Scientist: The target is the toxin YkfI from Enterobacterales: MMQTQQFWQATASALLARHFGLTLNDTDLCDEACVDALQKAGIKPFEAINDLVDKYHLTHLDGAAYRPRSPYLTAADELIAGLEAGATLGFIGHP

The starting nanobody, numbered sequentially, is: DVQLVESGGGLVQPGGSLRLSCAASESLADIGILAWYRQGPGEQRELVAVIMWSDKQYYADSVKGRFTISRDNAKNMVYLLMSNLRPEDTAVYYCNRLSRDPWGQGTQVTVSS

Modelled complex:
């Protein structure tokens, strides 16, 4: 079922864009085989992206006016991104 | 290009234990996510375990509680410790960077009485 994989990838895309200004194509997460493997392992989008934070030393877009406690995403960040992703995917199918 | 070489397979009785090894040609600190896969007779290759760069570990439901993935960055090694082995664990086991070509030769694990 490709819709669950599609939702995973859309959520990852929203997280990358919102927090780091990146796209899927900037990462291995554009590779559907990679996404499928992560999803089948039960690894959530924010968890996979946190590994990229460690690999590439990513920092959040929101810098000067706010002092983030951690460079890592949380489950709450993903919940918000998932709502955005669900709205996008649910409303894209036009005749 | 990173080469990953699997070893440690063999013939083992049900209930037995075995440790597989995956040797990397480059520093594991630069590689990121590593995984073990397996392919049984007449089956598709399936994910078994993942170790993230942050050392978080994830497992397929069929092996949870029995298998442990670990790595030693100083030795450039990833391991799969398999306990309480069952005949259905019989497969060629591969280590890979999340389903990326090329695959190694794998190491055969056979669980038979």
């Amino acid at each position: 079922m490709m819709q669950t994989q599609q939702f995973w990838q859309a959520t990852a895309s929203a997280l990358l864009a919102r927090h780091f200004g990146l796209t899927l194509n900037d990462t291995d997460l554009c590779d559907e085989a990679c996404v499928d493997a992560l999803q089948k392992a039960g690894i959530k989008p924010f968890e996979a992206i946190n590994d990229l934070v460690d690999k590439y030393h990513l920092t959040h877009l929101d810098g000067a006016a706010y002092r983030p406690r951690s460079p890592y995403l949380t489950a709450a960040d993903e919940l918000i991104a998932g709502l955005e992703a669900g709205a996008t995917l649910g409303f894209i199918g036009h005749p | 290009d990173v080469q990953l070489v699997e070893s440690g397979g063999g013939l083992v009785q049900p209930g037995g234990s075995l440790r597989l090894s995956c040797a990397a040609s480059e520093s594991l600190a630069d590689i990121g996510i590593l995984a073990w896969y397996r392919q049984g007779p007449g089956e598709q290759r399936e994910l078994v375990a993942v170790i993230m760069w942050s050392d978080k570990q994830y497992y397929a439901d069929s092996v949870k509680g029995r298998f442990t993935i670990s790595r030693d960055n100083a030795k450039n090694m990833v391991y799969l410790l398999m306990s309480n082995l069952r005949p259905e664990d019989t497969a060629v086991y591969y280590c890979n960077r999340l389903s990326r070509d090329p695959w190694g030769q794998g190491t055969q694990v056979t669980v038979s009485s």

Colleague: All structures and outcomes here come from computation, not measurement.

Scientist: Is the M52L/R100K variant a stronger binder than the start?

Colleague: Yes, it is predicted to be stronger, and becomes the current lead. The start has no reliable binding pose to compare. Now L52 in CDR2 rests against target D51, while K100 in CDR3 only grazes target D31. Either mutation could be responsible.

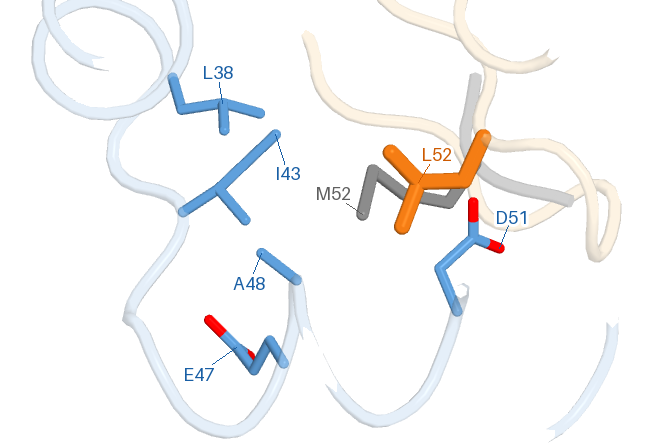
M52L near target I43 and D51, with the old side chain gray, the new one orange and target residues blue. Each close-up shows one of several predicted models, with close polar atoms joined by dashes; a bond that most other predictions lack is treated as absent in the text.

Scientist: A29D/I33R/L34M/K100H: good idea or bad idea for binding?

Colleague: Good idea; predicted affinity rises sharply, and all four carry forward. In CDR1, I33 only brushed target L38 and D51, whereas R33 forms salt bridges with target D28 and D51 and hydrogen-bonds to the A48 backbone. A long, positive side chain plausibly suits this acidic patch. H100 also gains a hydrogen bond to target D31, and framework L47 meets target K40. The binder's D29 and M34 add no contacts.

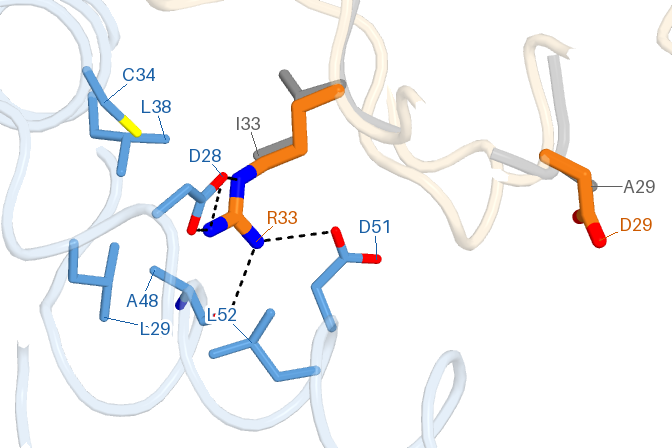
I33R and A29D near target D28, A48 and D51.

Scientist: Is W53Y/Y58F/S99A/H100R worse at binding than the current lead?

Colleague: Yes, it is predicted to be worse, so the lead stands. The swapped aromatics keep their contacts, Y53 with target D51, D54 and K55, and F58 with target I43. A99 settles against target A33, while R100 loses histidine's hydrogen bond and packing at target D31. With four mutations, the cause is uncertain.

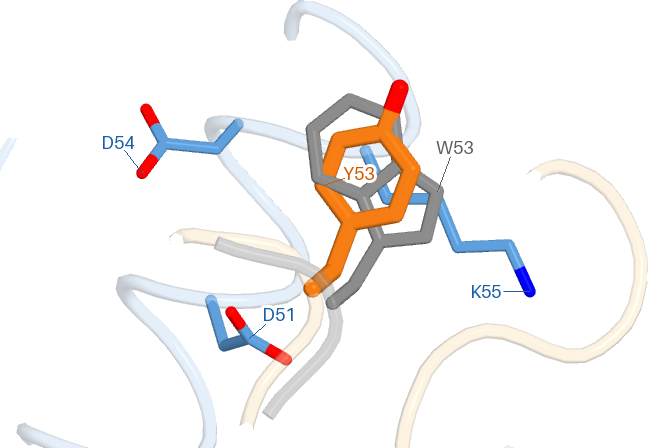
W53Y beside target D51, D54 and K55.

Scientist: With G32V/R33Y, would the binder hold the target more firmly?

Colleague: No, far less firmly in the model. V32 adds packing on target L52 and K55, and Y33 on target L29, C34 and L38. Tyrosine keeps the hydrogen bond to target A48 but cannot form arginine's two salt bridges, which suggests that extra packing is a poor substitute for charge here.

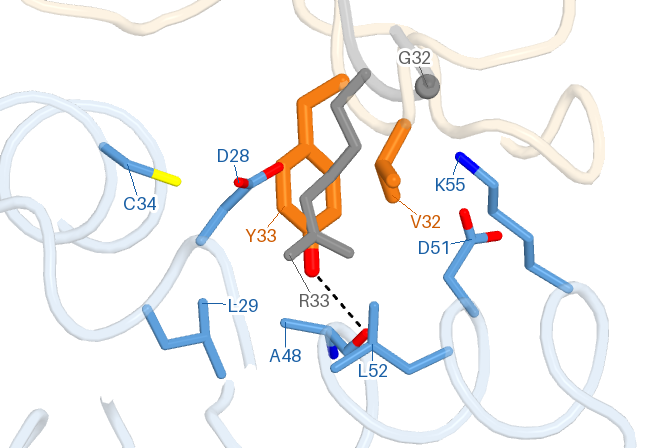
R33Y and G32V near target D28, D51 and K55.

Scientist: True or false: Y58G/S99G would cost the binder some binding.

Colleague: False; it gains predicted binding and takes the lead. G58 in CDR2 gives up tyrosine's packing on target I43, but the binder's L52 and K56 now reach that residue, and V50 reaches target A37. Removing the ring may let CDR2 sit closer. G99, like serine, makes little contact, and H100 loses its packing on target A33.

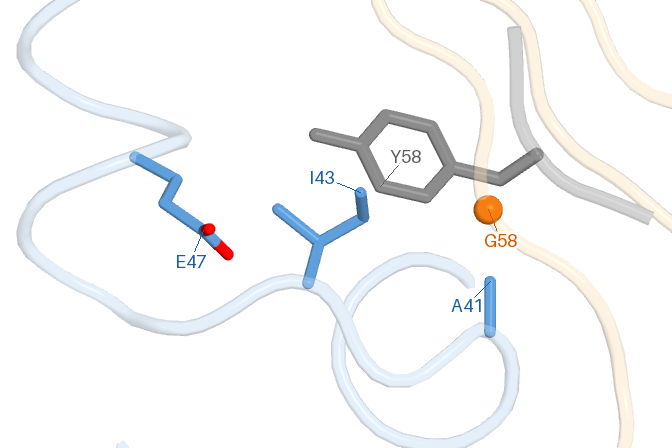
Y58G beside target A41, I43 and E47.

Scientist: Would the binder bind better or worse after D30E/L52D?

Colleague: Much worse, by prediction, with no reliable pose left. The binder's D30 only skimmed target K55, but its L52 lay against target I43 and D51. Aspartate there would put a negative charge between a hydrophobic residue and another acid, making it the likelier culprit.

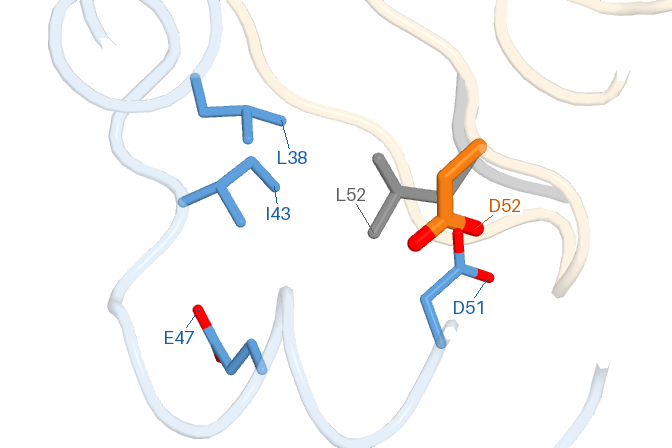
L52D laid onto the earlier design's pose, near target I43, E47 and D51.

Scientist: Is the G58V/H100K variant a stronger binder?

Colleague: No, it is predicted to be far weaker. V58 packs against target A41 and I43, but the binder's V50 loses both, along with A37, so valine may be crowding out its neighbor. K100 still touches target D31 without histidine's hydrogen bond. New contacts from the binder's R33 and L98 apparently don't compensate.

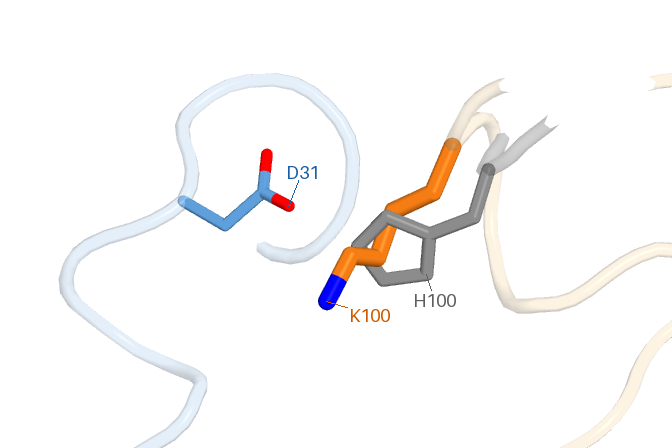
H100K beside target D31.

Scientist: What about I31V/V50E, good idea or bad?

Colleague: Bad idea; predicted binding drops steeply, and the model finds no dependable pose. The binder's I31 had only a glancing contact with target K55, whereas V50 covered target A37, A41 and I43. Burying glutamate against that nonpolar patch would probably be costly.

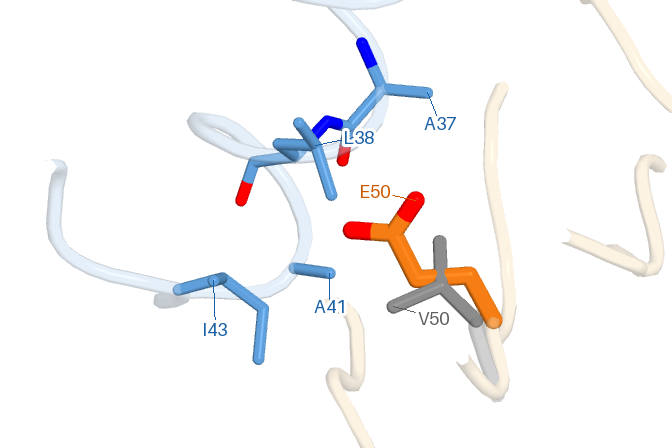
V50E laid onto the earlier design's pose, near target A37, A41 and I43.

Scientist: Is G32D/K56Q worse at binding than the current lead?

Colleague: No, they are predicted to be comparable, and the lead stays. D32 gains a salt bridge with target K55. Meanwhile Q56 trades lysine's salt bridge with target E47 for a hydrogen bond and lets go of target I43. The gain and loss may cancel.

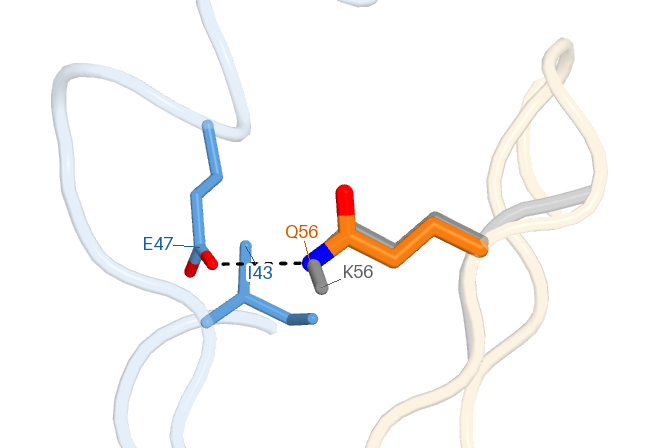
K56Q beside target I43 and E47.

Scientist: Would L52F/G99D give a firmer hold on the target?

Colleague: No, the predicted hold is much looser, with no trustworthy pose. Phenylalanine may be too bulky for leucine's place against target I43 and D51. Alternatively, aspartate may be unwelcome where G99 skirted target A33, close to the acidic D31.

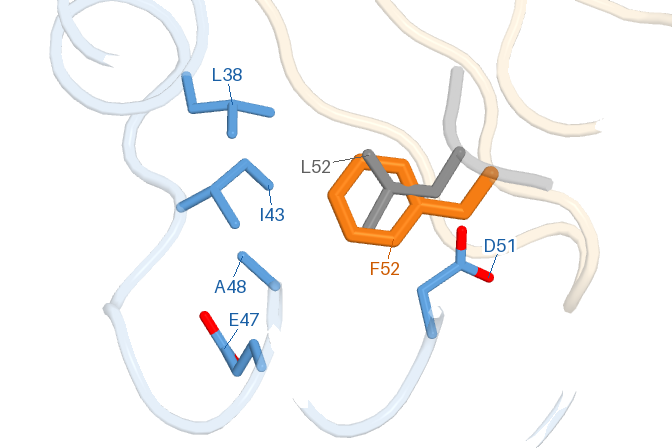
L52F near target L38, I43 and D51.

Scientist: True or false: D30F/S54K/Y59L/L98I would cost some binding.

Colleague: True, predicted binding falls. In CDR3, L98 lay across target C34, A37 and L38, but isoleucine, which branches nearer the backbone, keeps only C34. K54 loses serine's side-chain hydrogen bond to target D51, and H100 loses target D31. F30 makes no lasting contact, while L59 keeps the backbone hydrogen bond to target A41. Several losses could contribute.

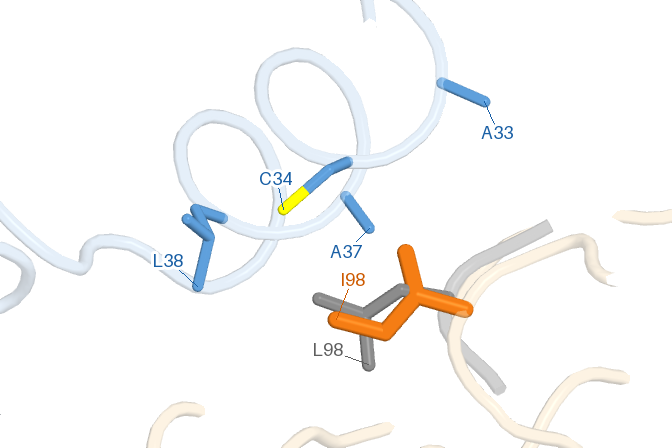
L98I beside target C34, A37 and L38.

Scientist: Would binding be better or worse after V50F/Q57R?

Colleague: Far worse in the prediction, which no longer places the binder reliably. The binder's Q57 hardly met target I43, so I suspect F50 more. A large ring may not fit where valine nestled against target A37, A41 and I43.

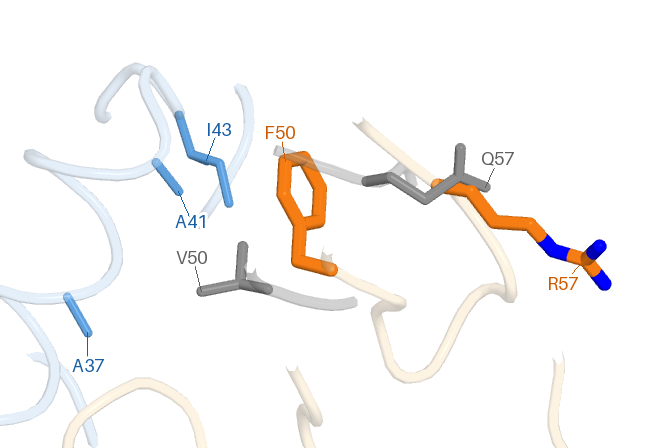
V50F and Q57R near target A37, A41 and I43.

Scientist: Is the R33I/G58Y variant a stronger binder?

Colleague: No, it is expected to be much weaker. Both mutations restore starting residues. I33 gives up the salt bridges to target D28 and D51 and the hydrogen bond to A48. Y58 regains target I43, but the binder's L52 and K56 lose it, and V50 loses target A37. Both reversals plausibly hurt.

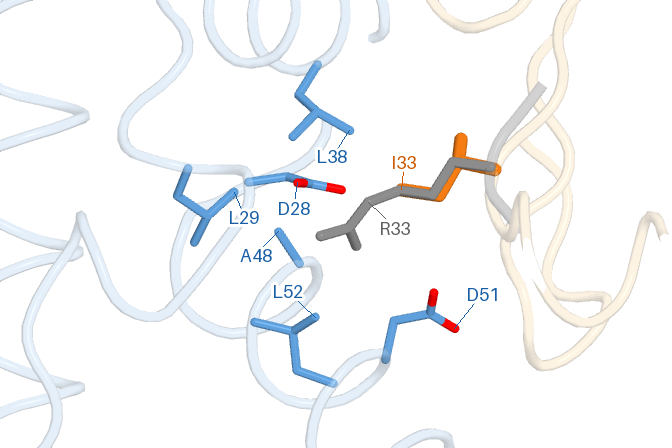
R33I near target D28, A48 and D51.

Scientist: L52F/G58D: good or bad for binding?

Colleague: Bad; computed binding drops sharply and no clear pose remains. F52 again replaces the leucine lying against target I43 and D51, while D58 adds bulk and charge beside the nonpolar target A41 and I43. Either could disrupt the fit of CDR2.

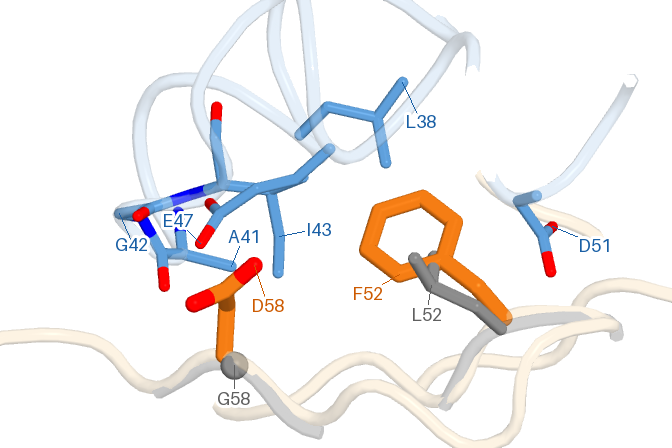
L52F and G58D laid onto the earlier design's pose, near target A41, I43 and D51.

Scientist: Is I31V/G58F worse at binding than the current lead?

Colleague: Yes, far worse, as modelled. V31 loses only a faint contact with target K55. F58 packs against target I43, and the same contacts vanish as with tyrosine: the binder's V50 with target A37, and its L52 and K56 with I43. That supports the idea that a side chain at 58 obstructs its neighbors.

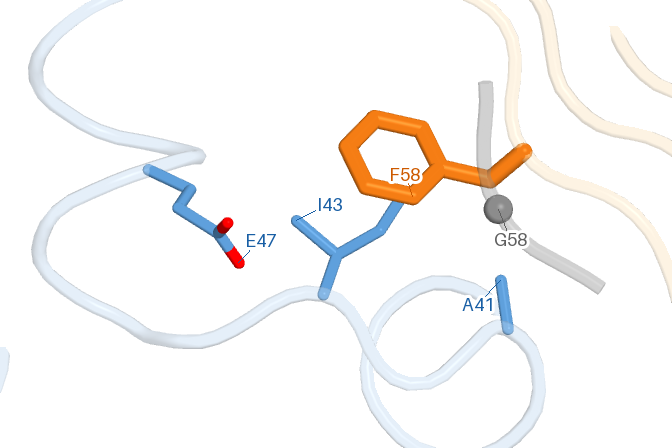
G58F beside target A41, I43 and E47.

Scientist: With D55G/H100K, would the binder hold on more firmly?

Colleague: Yes, more firmly by prediction, and this becomes the current lead. The contacts don't explain it: binder position 55 has no stable contact before or after, and K100 gives up histidine's hydrogen bond and packing at target D31. Removing an acid and adding a base may suit this acidic surface, or glycine may relax CDR2. It also points to V58 as the likelier problem in G58V/H100K.

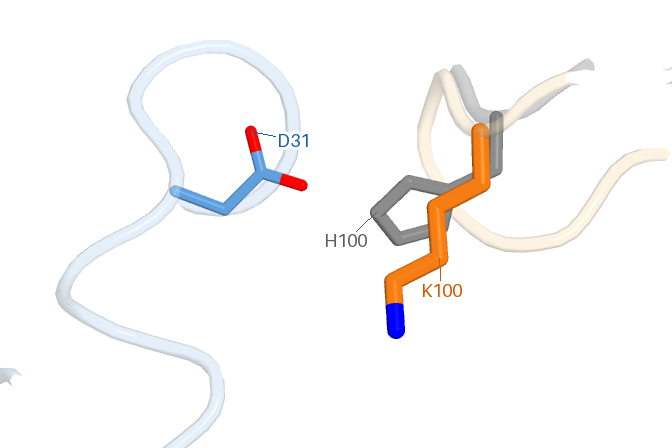
H100K beside target D31.

Scientist: True or false: L52K/S54R would cost some binding.

Colleague: True, much of the predicted binding is lost, along with any reliable pose. Lysine puts a charge where leucine met target I43, and arginine replaces the small serine that hydrogen-bonded to target D51. Positive charge apparently doesn't help everywhere, even near acids.

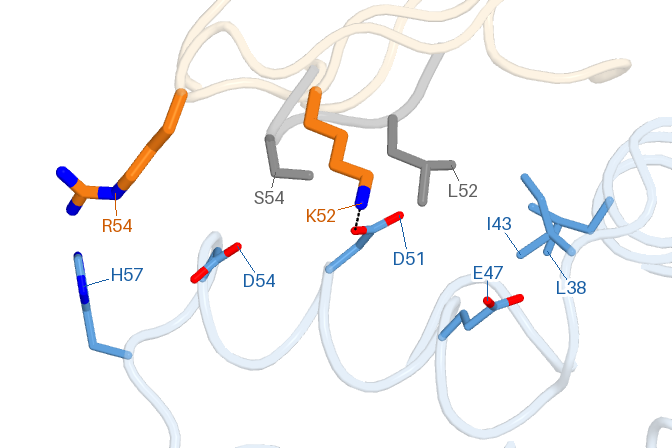
L52K and S54R laid onto the earlier design's pose, near target I43, D51 and D54.

Scientist: Would the binder bind better or worse after K56H/Y59I?

Colleague: Neither; predicted binding is similar, so the lead stays. H56 loses the salt bridge to target E47 and most contact with target I43, which suggests that lysine is dispensable. I59 keeps the hydrogen bond to target A41, which runs between backbones and needs no particular side chain.

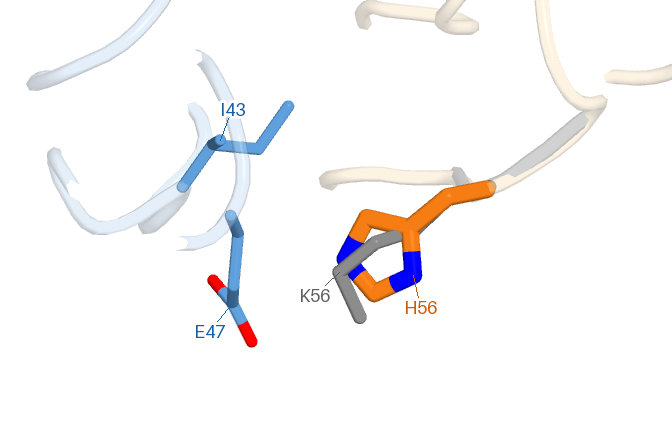
K56H beside target I43 and E47.

Scientist: Which design is best overall?

Colleague: The lead that emerges from D55G/H100K. It carries A29D/I33R/L34M/M52L/D55G/Y58G/S99G/R100K relative to the start and is predicted to bind far better, with a confidently modelled interface.

Its sequence is: DVQLVESGGGLVQPGGSLRLSCAASESLDDIGRMAWYRQGPGEQRELVAVILWSGKQGYADSVKGRFTISRDNAKNMVYLLMSNLRPEDTAVYYCNRLGKDPWGQGTQVTVSS

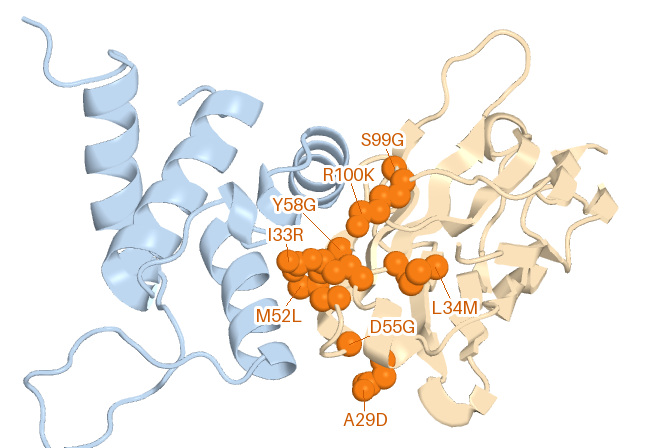
The final complex, with the target pale blue, the binder pale orange and side chains that differ from the start as orange spheres.

Scientist: So what does this target want from a binder?

Colleague: The predictions favor arginine at binder position 33, bridging target D28 and D51, and aliphatic side chains on the neighboring nonpolar surface. The binder's V50 covers target A37, A41 and I43, its L52 meets I43 and D51, and its L98 lies along C34, A37 and L38, with framework L47 against A37, K40 and A41. Glycine at 58 seems to leave room for that packing, while the binder's W53 and S54 hydrogen-bond to target D51. Binder positions 56 and 59 appear more tolerant.

Since mutations always come in groups, each preference is an inference. Still, the predictions argue against losing the charge at binder position 33, placing charges or aromatic rings at 50 or 52, or filling the space at 58.